Engineer: The target is the flagellar motor switch protein FliG from Bacillota, possibly a single domain of it: MKPLEKAAIFLVIVGLERGRNIIELMDNGEIHAIVPEIRKLTELSAQVQETVWTEFEQLGYDDKMKPSEVLYLIRLLFNGSKISNTVKIKS

The starting nanobody, numbered sequentially like the target, is: QVQLVESGGGLVQAGGSLRLSCAASGSSISNYLLGWYRQAPGKQREVVATSNSDGLTGYADSVKGRFTISRDNDKNTVDLQMNNLKPEDTADYYCRARNLAIISEAGSYWGQGTQVTVSS

Structure prediction before any mutation:
């Protein structure tokens, strides 16, 4: 599962209000990447949701975190960079 | 802390229905990710159905269209309506509540289980 897909799924499963509050902190480039990916989500199996929850728990997600702290966790999927649909090349 | 108690299991003929209920105590479950899991003899435990705090549901492919998860935040319960039961649904069924804690299993609570047996 690509980082952008995981981020989009997490923003949905974390809840509408919480997901919206996180998106509101993103810049225009991040919104352009993530919003189309969220819109592609038509159905989410229990297994896919479980996998994404488990990954964010391992990254440190806590439901008492501020939206800015959660956005930081999401950016960890992108090695701390801004959210994008571009695959980063190591080297 | 949250304590979970399942009920509603039993013996049922194939094609029949059962409703499992999970009662929570100690804290409100309104902000928890809730789920039903099952474990058949000799198999690993698998997720069957989930409900997030907004009521977004997810189902395993094997139960989609037959099972319905529902939560009632006022009663502090989460239920699993199981219709058109098959012998393959025979398992111990467990309720789970996850408060998305980052460090330990302290944010994940399990019930003791309720047995469902579907005879042909």
């Amino acid at each position: 599962m690509k980082p952008l897909e995981k981020a989009a799924i997490f923003l949905v499963i974390v809840g509408l209000e919480r997901g919206r509050n996180i998106i509101e902190l993103m810049d225009n480039g991040e919104i352009h990447a993530i919003v189309p990916e969220i819109r592609k989500l038509t159905e989410l199996s229990a297994q896919v949701q479980e996998t994404v929850w488990t990954e964010f728990e391992q990254l440190g997600y806590d439901d008492k975190m501020k939206p800015s702290e959660v956005l930081y966790l999401i950016r960890l999927l992108f090695n701390g960079s801004k959210i994008s649909n571009t695959v980063k090349i190591k080297s | 802390q949250v304590q979970l108690v399942e009920s509603g299991g039993g013996l049922v003929q194939a094609g029949g229905s059962l409703r499992l209920s999970c009662a929570a105590s100690g804290s409100s479950i309104s902000n928890y990710l809730l789920g039903w899991y099952r474990q058949a003899p000799g198999k690993q435990r698998e997720v069957v159905a989930t409900s997030n705090s907004d009521g977004l549901t997810g189902y395993a492919d094997s139960v989609k269209g037959r099972f319905t998860i529902s939560r009632d935040n006022d009663k502090n319960t989460v239920d699993l309506q199981m219709n058109n039961l098959k012998p393959e649904d025979t398992a111990d069924y467990y309720c789970r509540a996850r408060n998305l804690a980052i460090i330990s299993e302290a944010g994940s609570y399990w019930g003791q289980g309720t047995q469902v047996t579907v005879s042909s």

Analyst: The structures and effects here all come from prediction, with no binding measured.

Engineer: What does R96T/N99Y/L100W do in the binder's CDR3?

Analyst: It ranks worse than the start, which remains the running best. R96 pairs with the target's E50, L100 rests on its W53 and D63, and N99 grazes D63. The variant has no reliable pose, so lost charge and added bulk are both suspects.

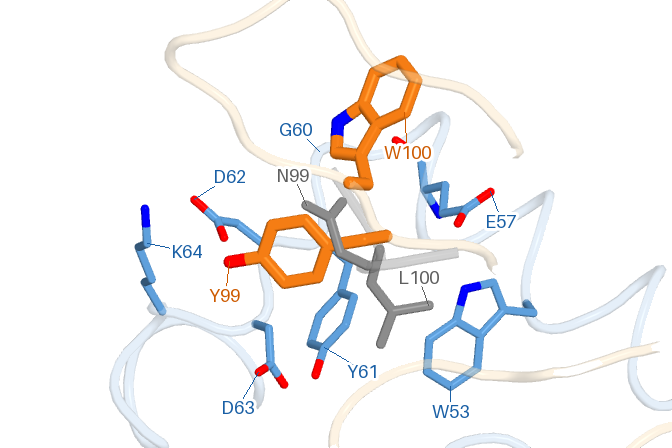
L100W and N99Y near the target's W53 and D63, with old side chains gray, new ones orange and target residues blue. The close-ups each come from a single predicted structure, whose polar contacts are dashed; the text goes by what most predictions agree on, which may be fewer bonds.

Engineer: What about L33W/L100T, in CDR1 and CDR3?

Analyst: Computed binding goes up sharply, making this the running best. W33 keeps leucine's packing on the target's W53 and adds a hydrogen bond to its Q49, which leucine's side chain cannot make. T100 lies against the target's V14 and W53. Binder T50 also bonds to Q49, while CDR2 loses contacts with the target's I13. Neither mutation can take sole credit.

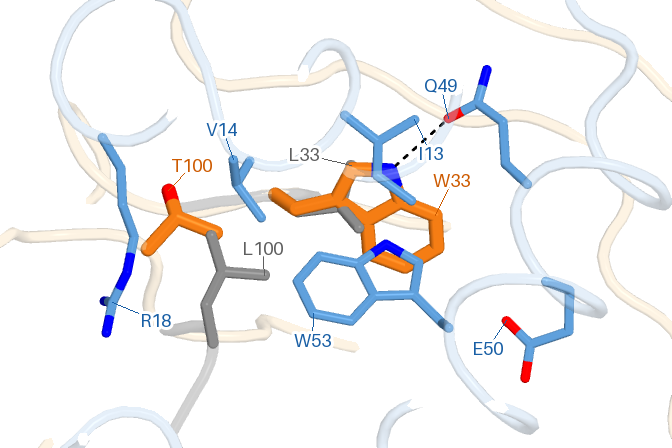
L100T and L33W by the target's V14, Q49 and W53, with the old binder overlaid on the new pose.

Engineer: How does G58L/R98M/S104R fare?

Analyst: It ranks far worse, with no dependable pose. In the running best, R98 forms salt bridges with the target's E50 and E57 and lies on its W53. Methionine keeps much of the length but loses the charge. G58, in CDR2, skims the target's L44 to A46, where leucine may not fit. S104 only brushes the target's D63.

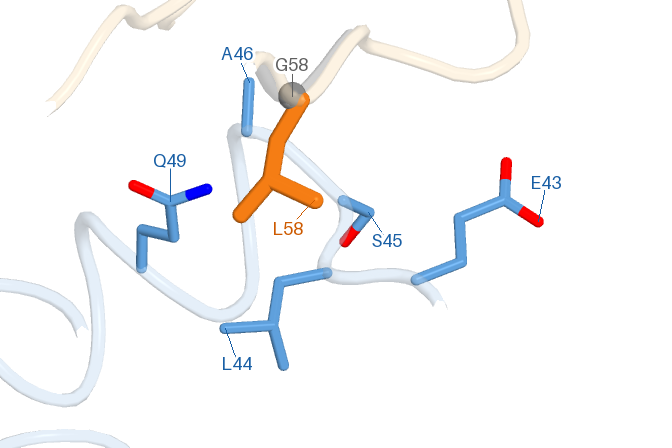
G58L beside the target's L44, S45 and A46, overlaid on the earlier pose.

Engineer: And N52H/T100A?

Analyst: The predicted effect is negative. In CDR2, N52 hydrogen-bonds to the backbone of the target's V12, whereas histidine just packs on its I13. A100 gives up threonine's packing for a backbone bond to the target's D63. Binder N99 gains bonds to the target's V14, R18 and Y61, but other CDR3 contacts go. Exposed backbone may suit asparagine's small amide better than a ring.

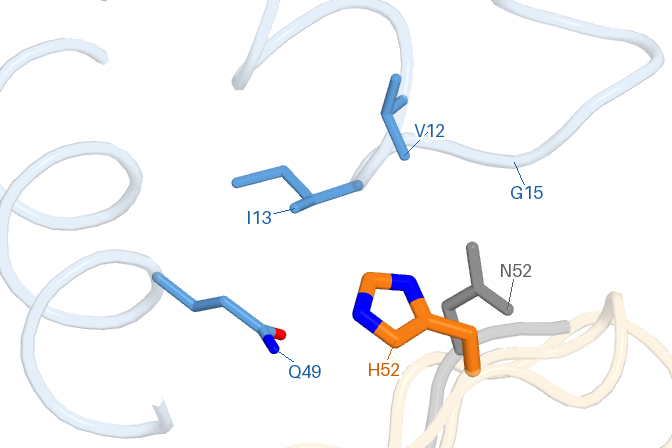
N52H near the target's V12 and I13.

Engineer: What happens with T100L/A101V?

Analyst: It ranks better and becomes the running best. Restored L100 bonds through its backbone to the target's D63. V101 loses alanine's backbone bond to the target's R18, but binder N99 now bonds to and packs against R18, and bonds to the target's V14 backbone. The benefit may lie in how the loop sits, though the previous variant makes similar contacts without improving.

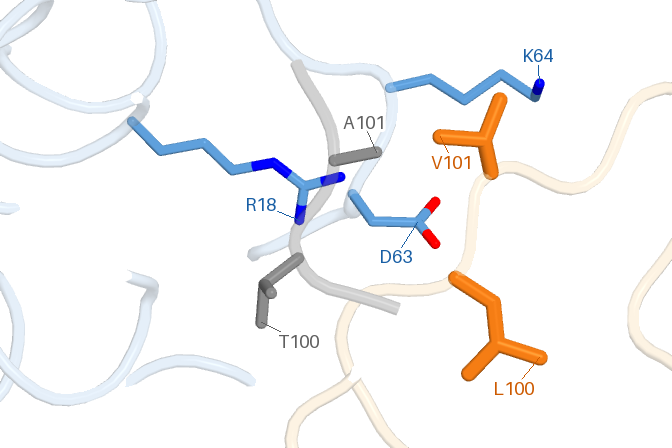
T100L and A101V near the target's R18 and D63, with the old binder overlaid on the new pose.

Engineer: How about N31D/W33L/T57K, across CDR1 and CDR2?

Analyst: Computed binding drops steeply, and no convincing pose emerges. Leucine removes W33's side-chain bond to the target's Q49. N31 has no steady contact and T57 is only lightly engaged, but both mutations add charge. The contacts don't single out a cause.

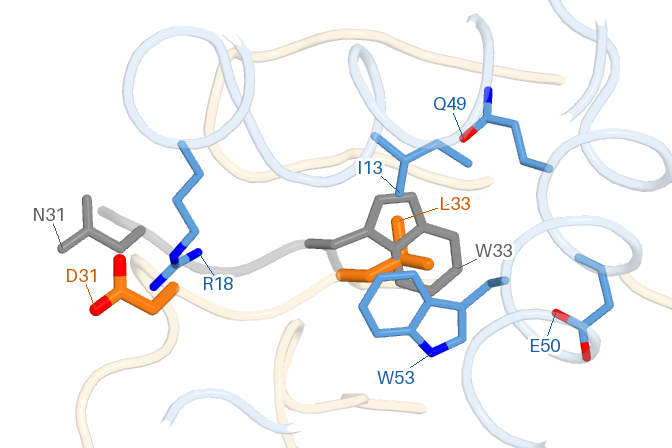
W33L and N31D with the target's R18, Q49 and W53.

Engineer: What is the prediction for R96M/L100K?

Analyst: This variant is less likely to bind, by the model. R96's salt bridge to the target's E50 disappears, and methionine finds no lasting partner. K100 loses the backbone bond to the target's D63 and forms no salt bridge in return. Nearby opposite charges do not guarantee a pair.

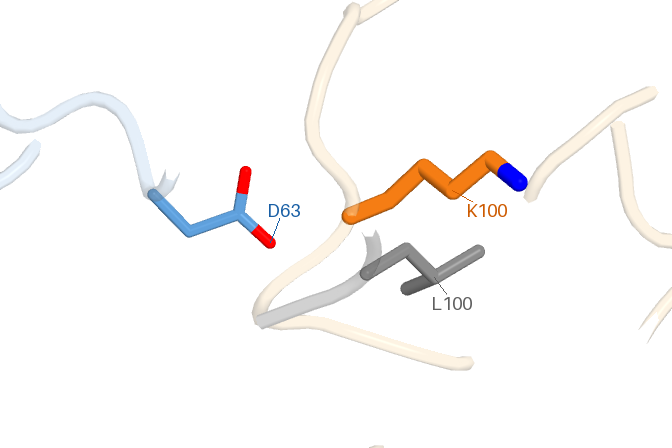
L100K beside the target's D63.

Engineer: And G58S/V101F?

Analyst: They are predicted to be very damaging, leaving the pose unresolved. G58 grazes the target's L44 to A46, and V101 its R18 and D63. Even serine may be too large at 58, or glycine's backbone freedom may matter, but the bulky phenylalanine could also be responsible.

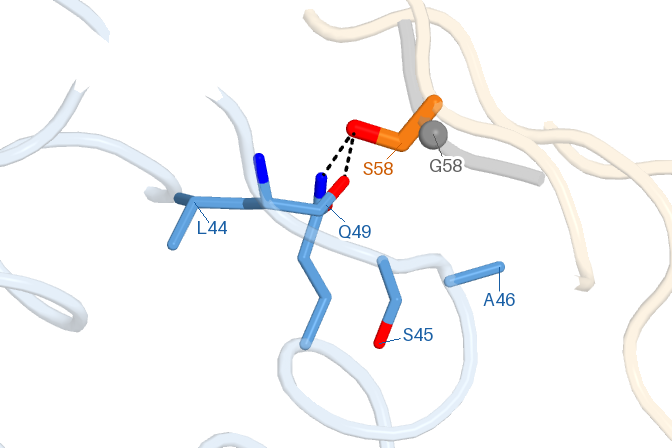
G58S next to the target's L44, S45, A46 and Q49.

Engineer: Where does R98F/I103N land?

Analyst: It ranks much worse, without a trustworthy pose. Phenylalanine could stack on the target's W53, but cannot replace arginine's salt bridges to its E50 and E57. I103 hardly meets the target's K64 here, so the lost charge seems the likelier cause.

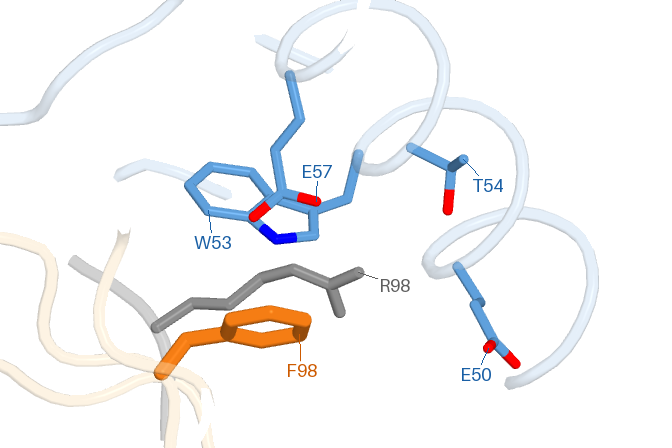
R98F among the target's E50, W53 and E57.

Engineer: What does R98L/N99Y do?

Analyst: The predicted effect is strongly negative, and the binder finds no clear placement. Leucine cannot pair with the target's glutamates as R98 does. Tyrosine replaces N99's compact amide, which bonds to the target's V14, R18 and Y61. Either loss could matter.

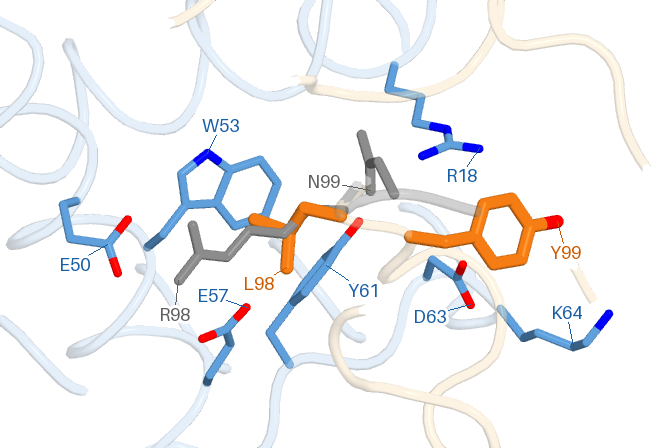
N99Y and R98L near the target's R18, E50 and E57, overlaid on the earlier pose.

Engineer: How does W33L/N52S compare?

Analyst: Computed binding falls a long way, and the pose is uncertain. Leucine lacks W33's bond to the target's Q49, and serine may be too short to reach the target's V12 backbone as N52 does. Both changes to N52 accompany losses, though neither comes alone.

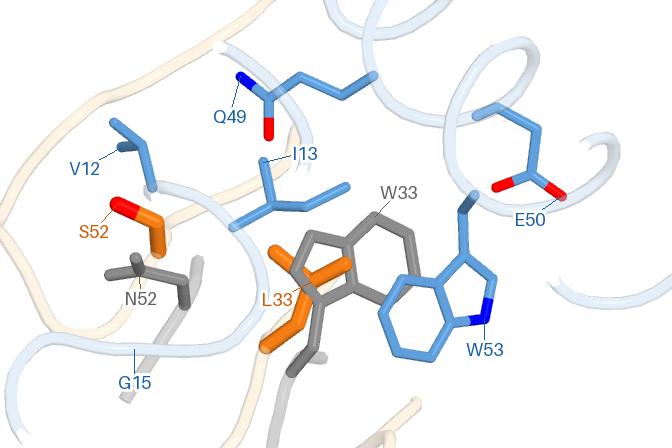
W33L and N52S with the target's V12, Q49 and W53.

Engineer: What about T50N/G58L, both in CDR2?

Analyst: It is far less likely to bind, by the model, and has no settled pose. T50 packs on the target's A46 and bonds to its Q49; asparagine stays polar but changes shape and drops the methyl group. G58 is again replaced, consistent with little room beside that stretch of the target.

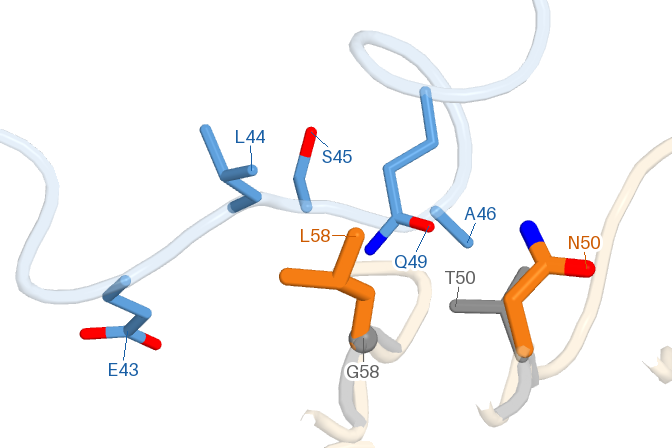
G58L and T50N by the target's A46 and Q49, overlaid on the earlier pose.

Engineer: And L100F/V101L?

Analyst: It ranks worse. Both larger side chains pack on the target's R18, and F100 also reaches its V14. However, position 100 loses its backbone bond to the target's D63, and binder N99 loses bonds to V14 and R18. The extra bulk seems to displace polar contacts without compensating for them.

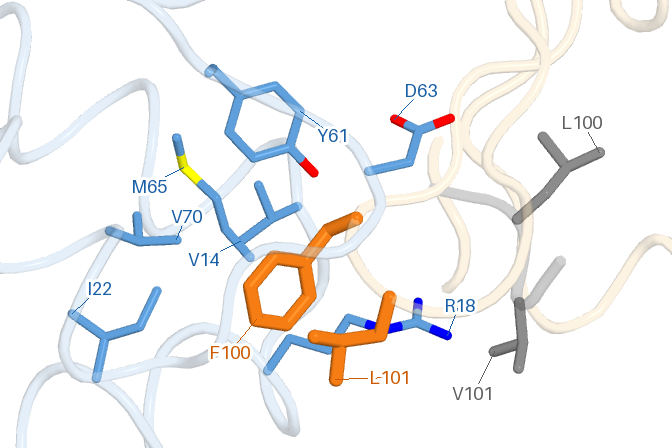
L100F and V101L near the target's V14, R18 and D63, with the old binder overlaid on the new pose.

Engineer: What comes of W33L/E105P/A106S?

Analyst: It is predicted to be advantageous and becomes the running best. L33 packs on the target's I13 and W53. Positions 105 and 106 previously have no steady contact; now P105 rests on the target's E57 and S106 bonds to its D62. Removing glutamate beside this acidic patch may help, as may proline's stiffness.

CDR3 also rearranges: binder I103 nestles among hydrophobic target residues, while N99 loses its bonds to the target's V14 and R18. Tryptophan at 33 is evidently dispensable in this setting, though no mutation is isolated.

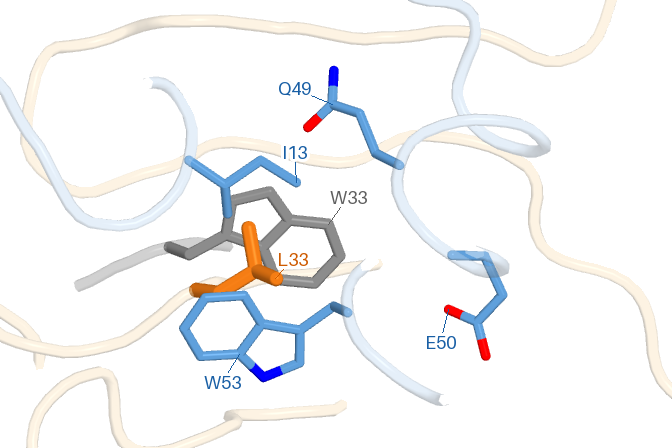
W33L with the target's I13, Q49 and W53.

Engineer: How does R98Q/I103V do?

Analyst: Computed binding goes down heavily, with no credible pose. Glutamine can hydrogen-bond but cannot reproduce R98's salt bridges to the target's E50 and E57. I103 now packs against the target's F10, W53, F56, E57, M65 and V70, a mostly hydrophobic pocket that the shorter valine may underfill.

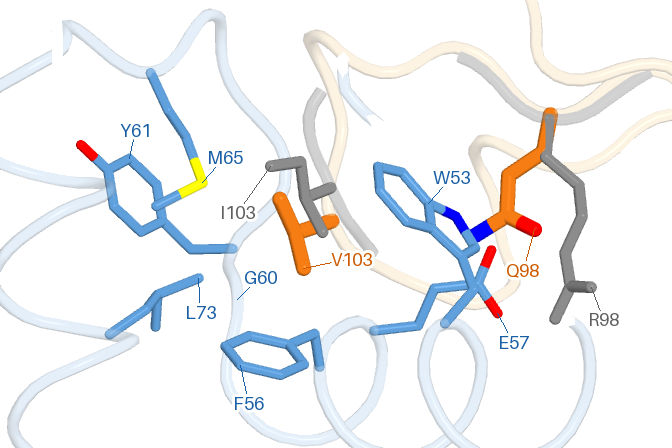
I103V and R98Q near the target's W53, F56, E57 and M65, overlaid on the earlier pose.

Engineer: And D54N/V101R?

Analyst: It ranks far worse. In CDR2, D54 bonds to the backbone of the target's L16; asparagine bonds to its I13 backbone instead. V101 packs on the target's K64 and pairs backbone to backbone with its M65, whereas arginine only skims that loop. Binder N31 also loses its bond to the target's R18. New CDR2 contacts apparently fail to offset these losses.

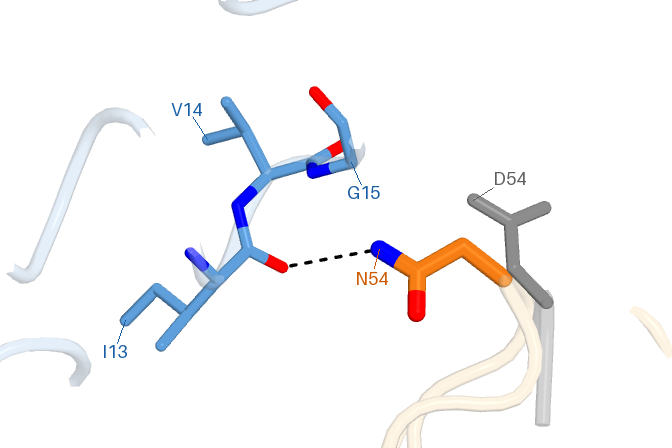
D54N near the target's I13 and G15, with the old binder overlaid on the new pose.

Engineer: Which design is best overall?

Analyst: The one carrying A101V/E105P/A106S relative to the start, with positions 33 and 100 back at leucine. It ranks far better than the start, and its predicted interface is confident.

Its sequence is: QVQLVESGGGLVQAGGSLRLSCAASGSSISNYLLGWYRQAPGKQREVVATSNSDGLTGYADSVKGRFTISRDNDKNTVDLQMNNLKPEDTADYYCRARNLVIISPSGSYWGQGTQVTVSS

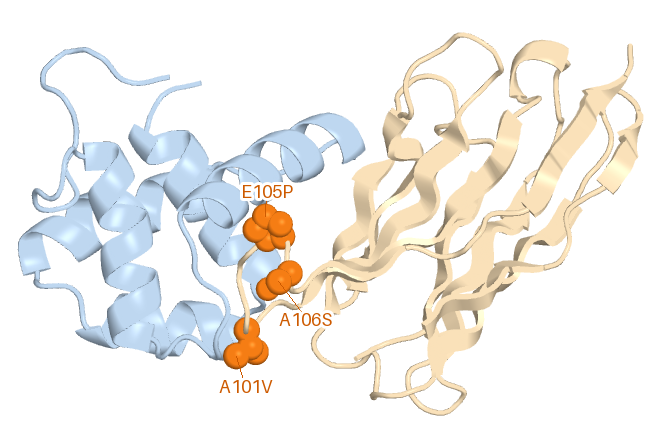
The final complex, with the target pale blue, the binder pale orange and side chains differing from the start as orange spheres.

Engineer: What does this target want from a binder?

Analyst: The predictions favor positive charge facing the target's E50 and E57, supplied by binder R96 and R98, with framework Y37 also bonding to E50. They favor aliphatic side chains at binder 33 and 100 against the target's I13 and W53, and isoleucine at 103 in the pocket beside W53. Binder V101, P105 and S106 sit along the target's E57 to M65.

Small polar binder residues complete the modelled fit: N52 and D54 on the target's V12 to L16 backbone, and T50 on its Q49. In the framework, binder K64 pairs with the target's E43.

The predictions argue against neutralizing either arginine, replacing G58 or N52, or putting aromatic or positively charged side chains at 100 and 101. Every variant changes several residues, so these preferences are inferred, most firmly where losses recur, as at R98 and G58.